Client: The target is a DUF2283 domain-containing protein from Cyanobacteriota, possibly just one domain of it. Where does the binder sit?

Consultant: On a mostly helical surface, where a hydrophobic patch is flanked by charged and polar side chains. All structures and binding effects here come from a prediction model, not from experiments.

Client: Here is the target: MKINYNSIEKTAYIELFSSEIIESEEVTSGIVYDFDAQEKIVGIELYHIEKLSIEELKSLYQVLETREEKQQLSDFLTSLIAVQAA

And the starting design, a 94-residue minibinder: MSEEEKEELKEELKELLSEFKKYEKKFEKDGGENSRRALFLLSLLTALIEQALEDEDEDDEEGVETFERIMRFLSSKEHKKLSEPVKIIISAAA

Folding the sequences together gives this model.
Amino acid sequence: MKINYNSIEKTAYIELFSSEIIESEEVTSGIVYDFDAQEKIVGIELYHIEKLSIEELKSLYQVLETREEKQQLSDFLTSLIAVQAA
Amino acid sequence: MSEEEKEELKEELKELLSEFKKYEKKFEKDGGENSRRALFLLSLLTALIEQALEDEDEDDEEGVETFERIMRFLSSKEHKKLSEPVKIIISAAA
């Protein structure tokens, strides 16, 4: 899993798989799921990351299948705390 | 970490979550810049703590590392004072 963060625009992209994106769905105003041809989530787009609610942040963990992916997300959120508090 | 230390940490995190729920509503209503910053920090910490509590059920070393990482952001054993994220949240709630 790869996470790309743009701290200026407050956007992020979580690449779960490198498959071709066929369709995208906005699930809330700050979260878009990207799907492949098999309707599998292959990427997550985050907008206005500073405005995501607790429930929206927790919903990201529910998409992740492995503990390693969940740990990577936790490392990312931890990094946001460190930057925000600096 | 011993099982006793892990249980104490879990209780401390649950108590912190309860206190954060009181602040969340205040920050959402206030809408000021300080309250929005505090709300973002609170949301990040809450999501991390709740995930760490869920991961603890898997009874592995990764769960222990997550707890220790969170404790560094809440109160550092190495620094003898509250971490900056926690200070920002408490100050905004006052």
């Amino acid at each position: 899993m790869k996470i790309n963060y743009n701290s200026i625009e407050k956007t992020a992209y979580i690449e779960l798989f490198s498959s071709e994106i066929i369709e995208s769905e906005e699930v809330t105003s700050g979260i878009v799921y990207d799907f492949d041809a098999q309707e599998k989530i292959v990427g997550i787009e985050l907008y206005h990351i500073e405005k995501l609610s607790i429930e929206e942040l927790k919903s990201l963990y529910q998409v992740l299948e492995t503990r390693e992916e969940k740990q990577q997300l936790s490392d990312f959120l931890t990094s946001l705390i460190a930057v925000q508090a600096a | 970490m011993s099982e006793e230390e892990k249980e104490e940490l879990k209780e401390e995190l649950k108590e912190l979550l309860s206190e954060f729920k009181k602040y969340e509503k205040k920050f959402e209503k206030d809408g000021g810049e300080n309250s929005r910053r505090a709300l973002f920090l609170l949301s990040l910490l809450t999501a991390l703590i709740e995930q760490a509590l869920e991961d603890e059920d898997e009874d592995d070393e990764e769960g222990v590392e997550t707890f220790e990482r969170i404790m560094r952001f809440l109160s550092s054993k190495e620094h003898k004072k509250l971490s900056e994220p926690v200070k920002i949240i408490i100050s905004a709630a006052a």

Mutations are all in the binder, and each round is compared with the reference, the best design so far. Round one is F40L/L44W, in helix 2. F40 rests on target I49, E50 and Q84, and L44 on L77, L80 and I81.

Consultant: It ranks far worse. L40 keeps only E50, while W44 hydrogen-bonds to target Y61 and the binder shifts, losing contacts elsewhere. The indole may be too bulky, though the smaller residue at 40 could also matter.

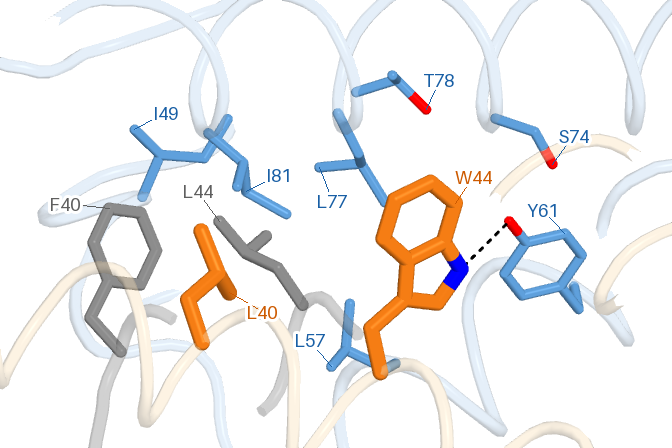
F40L/L44W near target I49, Y61, L77 and I81, with old side chains gray, new ones orange and target residues blue. Only one of the repeated predictions is pictured each time, with dashes for its possible hydrogen bonds; the discussion ignores those that don't recur across predictions.

Client: Next is E24L/S43M. E24, in helix 1, grazes target I54; S43, in helix 2, grazes L52, I54 and L57.

Consultant: The pair is predicted to be strongly deleterious. The model cannot place the binder reliably, and such faint original contacts don't explain why.

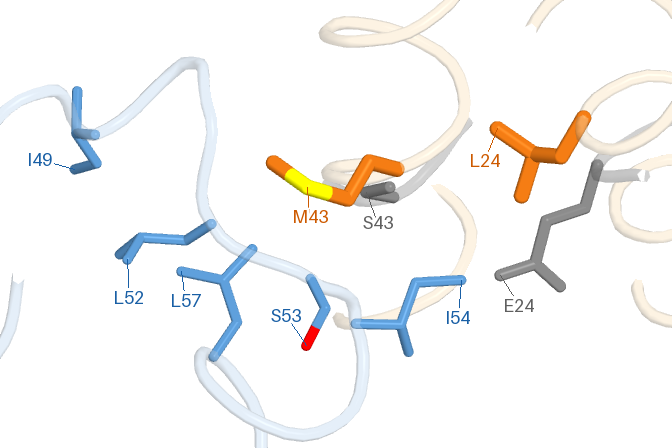
E24L/S43M by target L52, I54 and L57.

Client: What about L48F/R69H? L48, in helix 2, lies against target S74 and L77. R69, in helix 3, touches Q71 and salt-bridges to D75.

Consultant: That is far inferior by the score, with no trustworthy binding mode. Phenylalanine may crowd the site, and mostly uncharged histidine is a poor partner for aspartate.

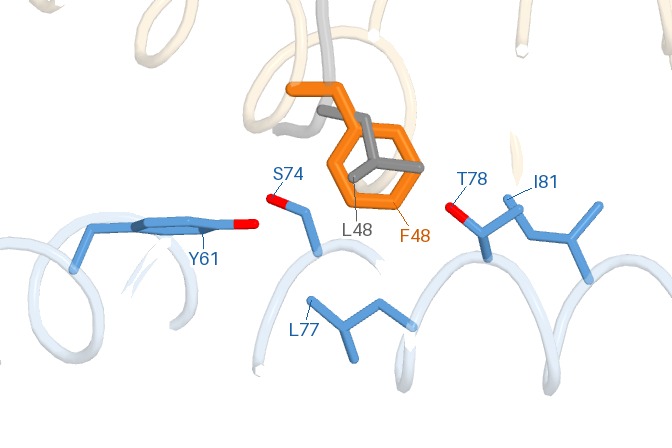
L48F among target Y61, S74 and L77.

Client: And L41R/L45H? Both helix 2 leucines touch target I81, and L41 also meets Q84.

Consultant: This ranks much worse. R41 hydrogen-bonds to the backbone of target Q84 and H45 still meets I81, but binder P85 and I88, in helix 4, lose their contacts. Polar groups probably make poor cover for an isoleucine.

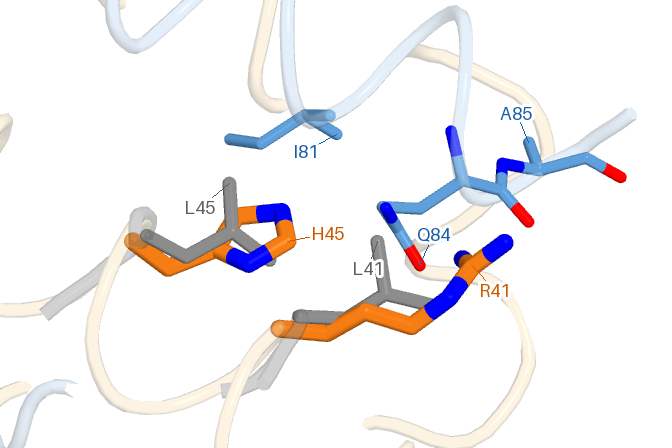
L41R/L45H beside target I81, Q84 and A85.

Client: Then L48M/P85M. L48 contacts target S74 and L77, and P85 contacts I81 and A85.

Consultant: The prediction is strongly deleterious. M85 keeps both partners, M48 retains only L77, and binder T66 loses its hydrogen bond to target Q71. Flexible methionines may fit less snugly, but the contacts hardly explain so large a drop.

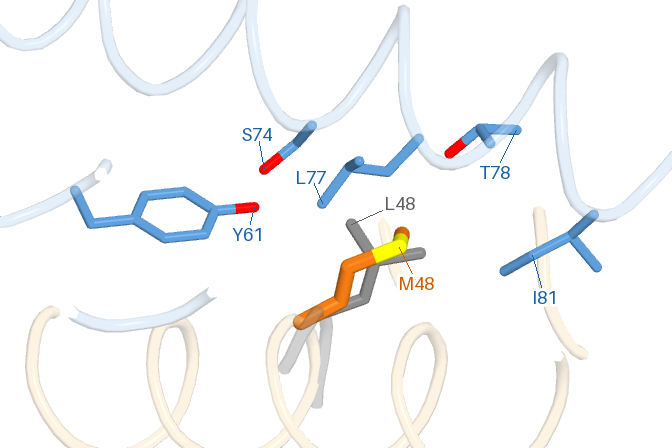
L48M near target S74 and L77.

Client: How about R37S/L42F, in helix 2? R37 hydrogen-bonds to the backbone of target Q84, and L42 brushes I54.

Consultant: It ranks far worse, and the complex becomes uncertain. Serine is probably too short to reach that backbone, though the added ring may contribute.

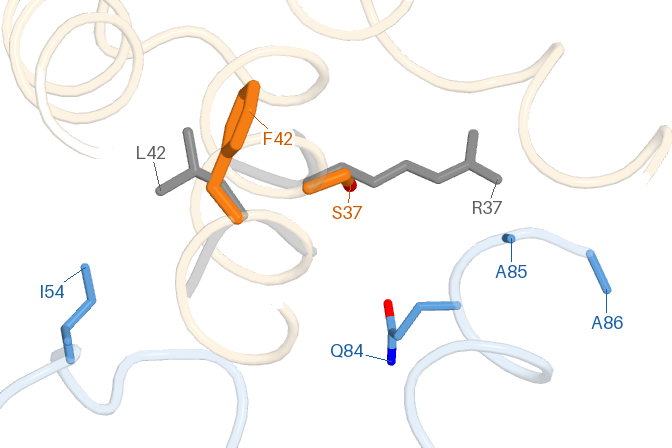
R37S/L42F with target I54, Q84 and A85.

Client: Round seven is T46I/E58K/D59G. In helix 2, T46 touches target I54 and E58 salt-bridges to R67. D59, in the following loop, has no stable partner.

Consultant: It is inferior by the score. I46 stays on target I54, while binder K58 and G59 make no lasting contact. Binder E54 gains a salt bridge to target K58, but T66 and P85 lose their partners. No single cause stands out.

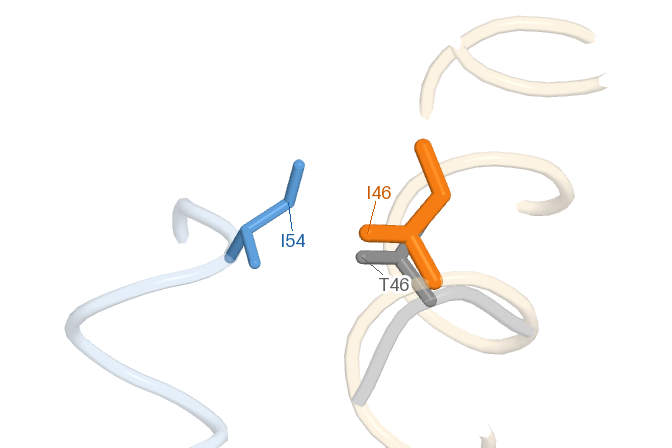
T46I against target I54.

Client: And F40Y/L42K? F40 covers target I49, E50 and Q84, while L42 only skims I54.

Consultant: Together they are predicted to be highly deleterious, leaving no dependable placement. A hydroxyl may be awkward to bury, or lysine may disturb the binder's own packing.

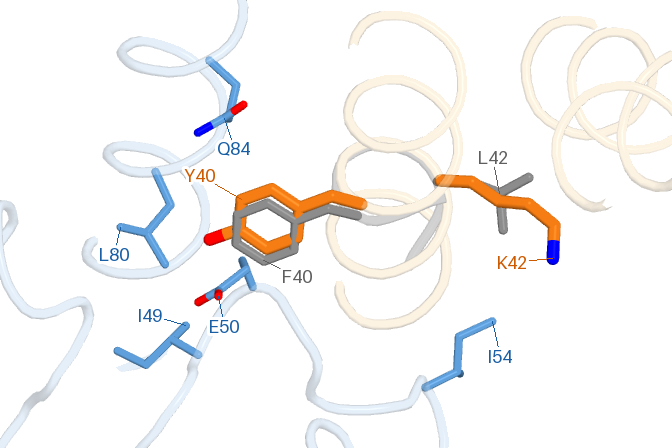
F40Y/L42K near target I49, E50, I54 and Q84.

Client: Next, R37K/E84R/P85D. R37 bonds to the backbone of target Q84. In helix 4, E84 grazes target A85, and P85 sits on I81 and A85.

Consultant: This ranks worse. Binder K37 merely brushes target Q84, and binder R84 and D85 hold nothing steadily. Lysine may not reproduce arginine's hydrogen-bond geometry, and aspartate is ill suited to a nonpolar spot.

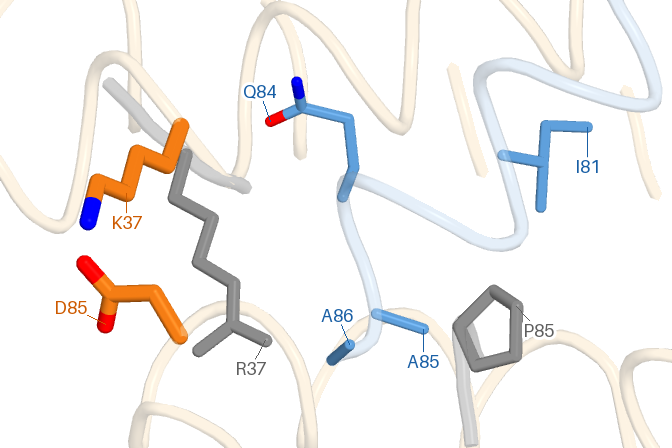
R37K/P85D by target I81, Q84 and A85.

Client: What of R37L/T46A, replacing the residues that meet target Q84's backbone and I54?

Consultant: It is much inferior by the score, and the binder's position is unresolved. Leucine's side chain cannot donate a hydrogen bond and alanine offers less surface, so both could contribute.

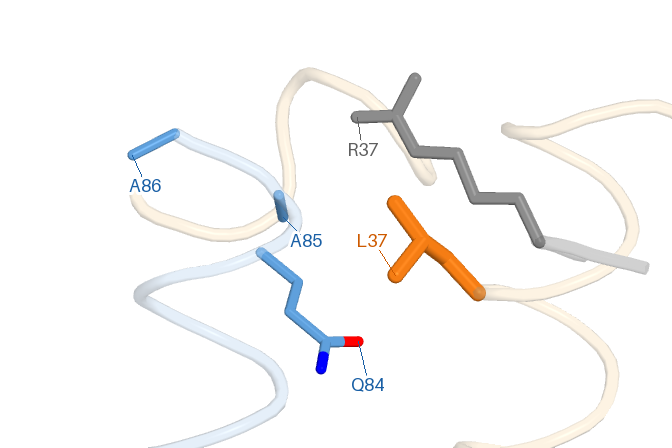
R37L near target Q84, A85 and A86.

Client: Now L44N/F73Y. L44 nestles against target L77, L80 and I81; F73, in helix 3, against T78, I81 and A82.

Consultant: That ranks far worse, with no reliable arrangement of the chains. Both add polar groups at the hydrophobic patch, where shedding their water is probably costly.

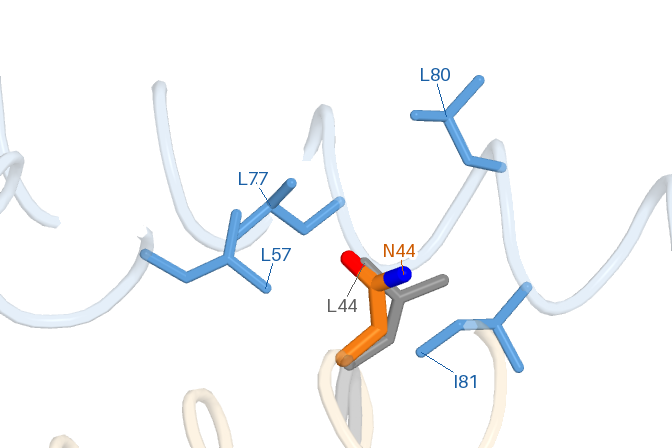
L44N facing target L77, L80 and I81.

Client: And R37E/L41R? R37 has its backbone bond to target Q84, and L41 touches I81 and Q84.

Consultant: It is predicted to be deleterious. E37 finds no steady partner, R41 bonds to the backbone of target I81, and the binder shifts. Glutamate cannot donate that hydrogen bond, and the relocated arginine apparently doesn't compensate.

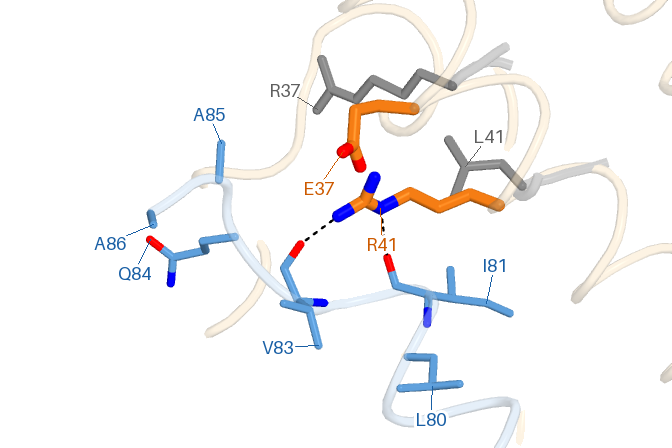
R37E/L41R beside target I81 and Q84.

Client: Round thirteen is S43R/E58K. S43 lightly touches target L52, I54 and L57, and E58 pairs with R67.

Consultant: This ranks better and becomes the reference. R43 lies against target I54, perhaps using its long aliphatic stem. Binder E58 and D60 no longer pair with target R67, but binder E54 bridges to target K58. E58K also appears in the inferior round seven, which points toward S43R without isolating it.

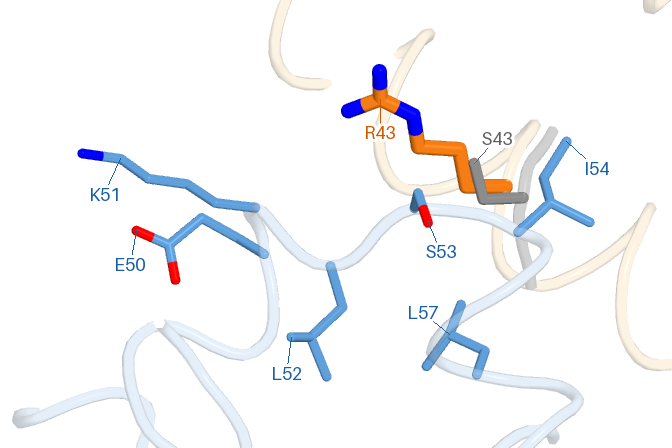
S43R beside target S53, I54 and L57.

Client: Then T66A/K87Q, in helices 3 and 4. Neither has a steady target contact in this reference.

Consultant: It is inferior by the score. The replacements make none either, so contacts don't explain the result.

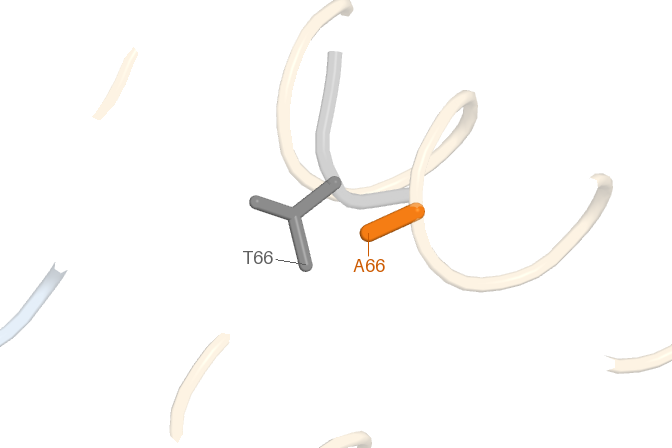
T66A, with the old binder laid onto the new pose and no target residue close enough to draw.

Client: How does Q51W/D55E/R69K fare? In helix 2, Q51 touches target Y61 and D55 has no regular partner. R69 salt-bridges to target D75.

Consultant: It is predicted to be beneficial and carries forward as the reference. W51 spreads across target Y61, K70, Q71 and S74, E55 reaches R67, and K69 keeps D75. Binder D60 also regains target R67, although binder K58 now sits near that like charge. The broad ring and longer acid plausibly both help, but neither is tested alone.

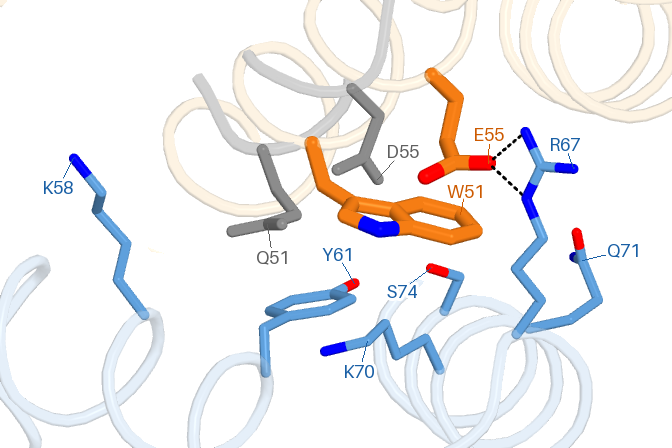
Q51W/D55E among target Y61, R67, K70, Q71 and S74.

Client: Next is E50D/P85D. Binder E50 salt-bridges to target K58, and P85 rests on I81 and A85.

Consultant: It ranks worse. D50 keeps the bridge, but D85 loses both partners and binder I88 leaves target A85, as in round nine. That suggests the aspartate at 85 is the likelier problem.

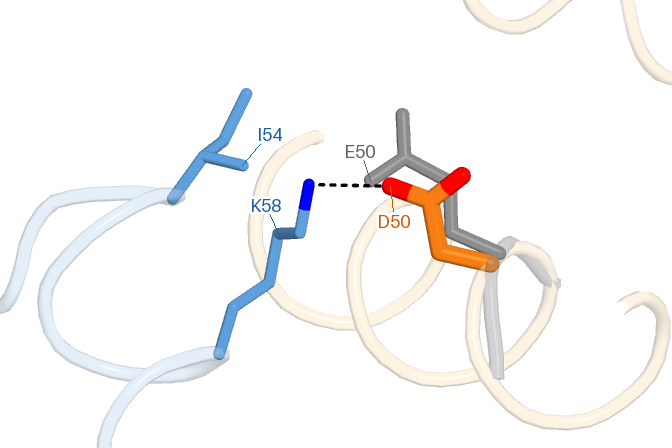
E50D near target I54 and K58.

Client: And R37F/E55R? R37 lies along target Q84 and bonds to its backbone, while E55 pairs with R67.

Consultant: The predicted effect is strongly deleterious. F37 touches target I81 and Q84 without the hydrogen bond, R55 comes close to target K70, and the binder shifts. Lost polar pairings and charge repulsion are plausible causes.

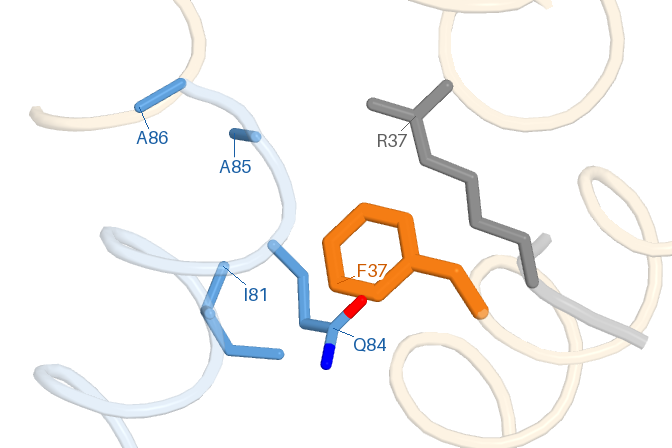
R37F by target I81, Q84 and A85.

Client: What about F40W/R43I/L48I? F40 meets target I49, E50 and Q84, R43 meets S53 and I54, and L48 meets S74.

Consultant: It ranks far worse. W40 keeps the same partners, I43 touches I54 and L57, and I48 trades S74 for L77. Beta-branched isoleucines may suit the helix poorly, but the contacts leave the size of the drop unexplained.

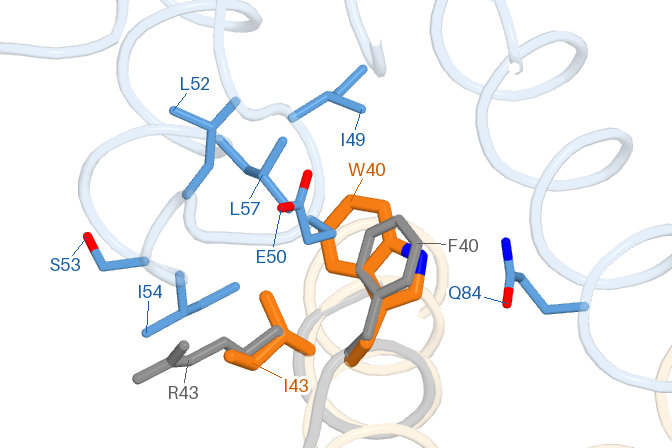
F40W/R43I with target I49, E50, I54, L57 and Q84.

Client: Which design is best overall?

Consultant: The one from round fifteen, carrying S43R/Q51W/D55E/E58K/R69K. It ranks far better than the start, and its interface is confidently predicted.

Its sequence is: MSEEEKEELKEELKELLSEFKKYEKKFEKDGGENSRRALFLLRLLTALIEWALEEEDKDDEEGVETFEKIMRFLSSKEHKKLSEPVKIIISAAA

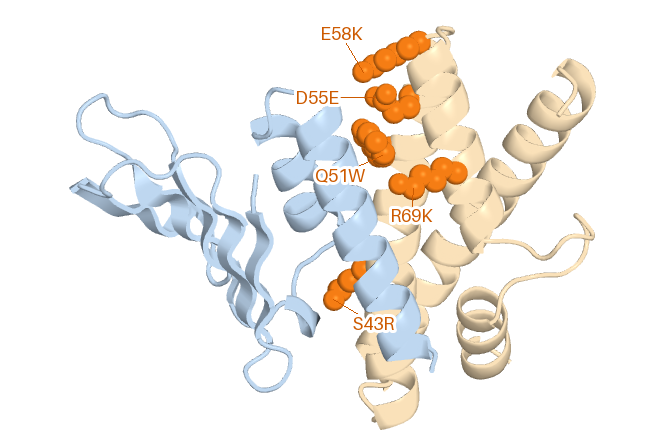
The final complex, with the target pale blue, the binder pale orange and side chains that differ from the start as orange spheres.

Client: So what does this target want from a binder?

Consultant: The predictions favor a nonpolar center: binder L41, L44, L45, F73 and P85 around target I81, with F40 over I49 and L48 beside S74. They favor arginine at 37 for the backbone of target Q84, since every round replacing it ranks lower. The best design also lays an arginine at 43 along target I54 and a broad aromatic at 51 on target Y61.

At the rim, they favor complementary charges: binder E50 for target K58, binder E55, D60 and E62 for target R67, and a basic residue at 69 for target D75.

Mutations always come in groups, so individual effects remain inferences. Even so, the predictions argue against polar residues at the hydrophobic patch, aspartate at 85, a positive charge at 55, and reshaping F40, L44 or L48, even with other hydrophobic side chains.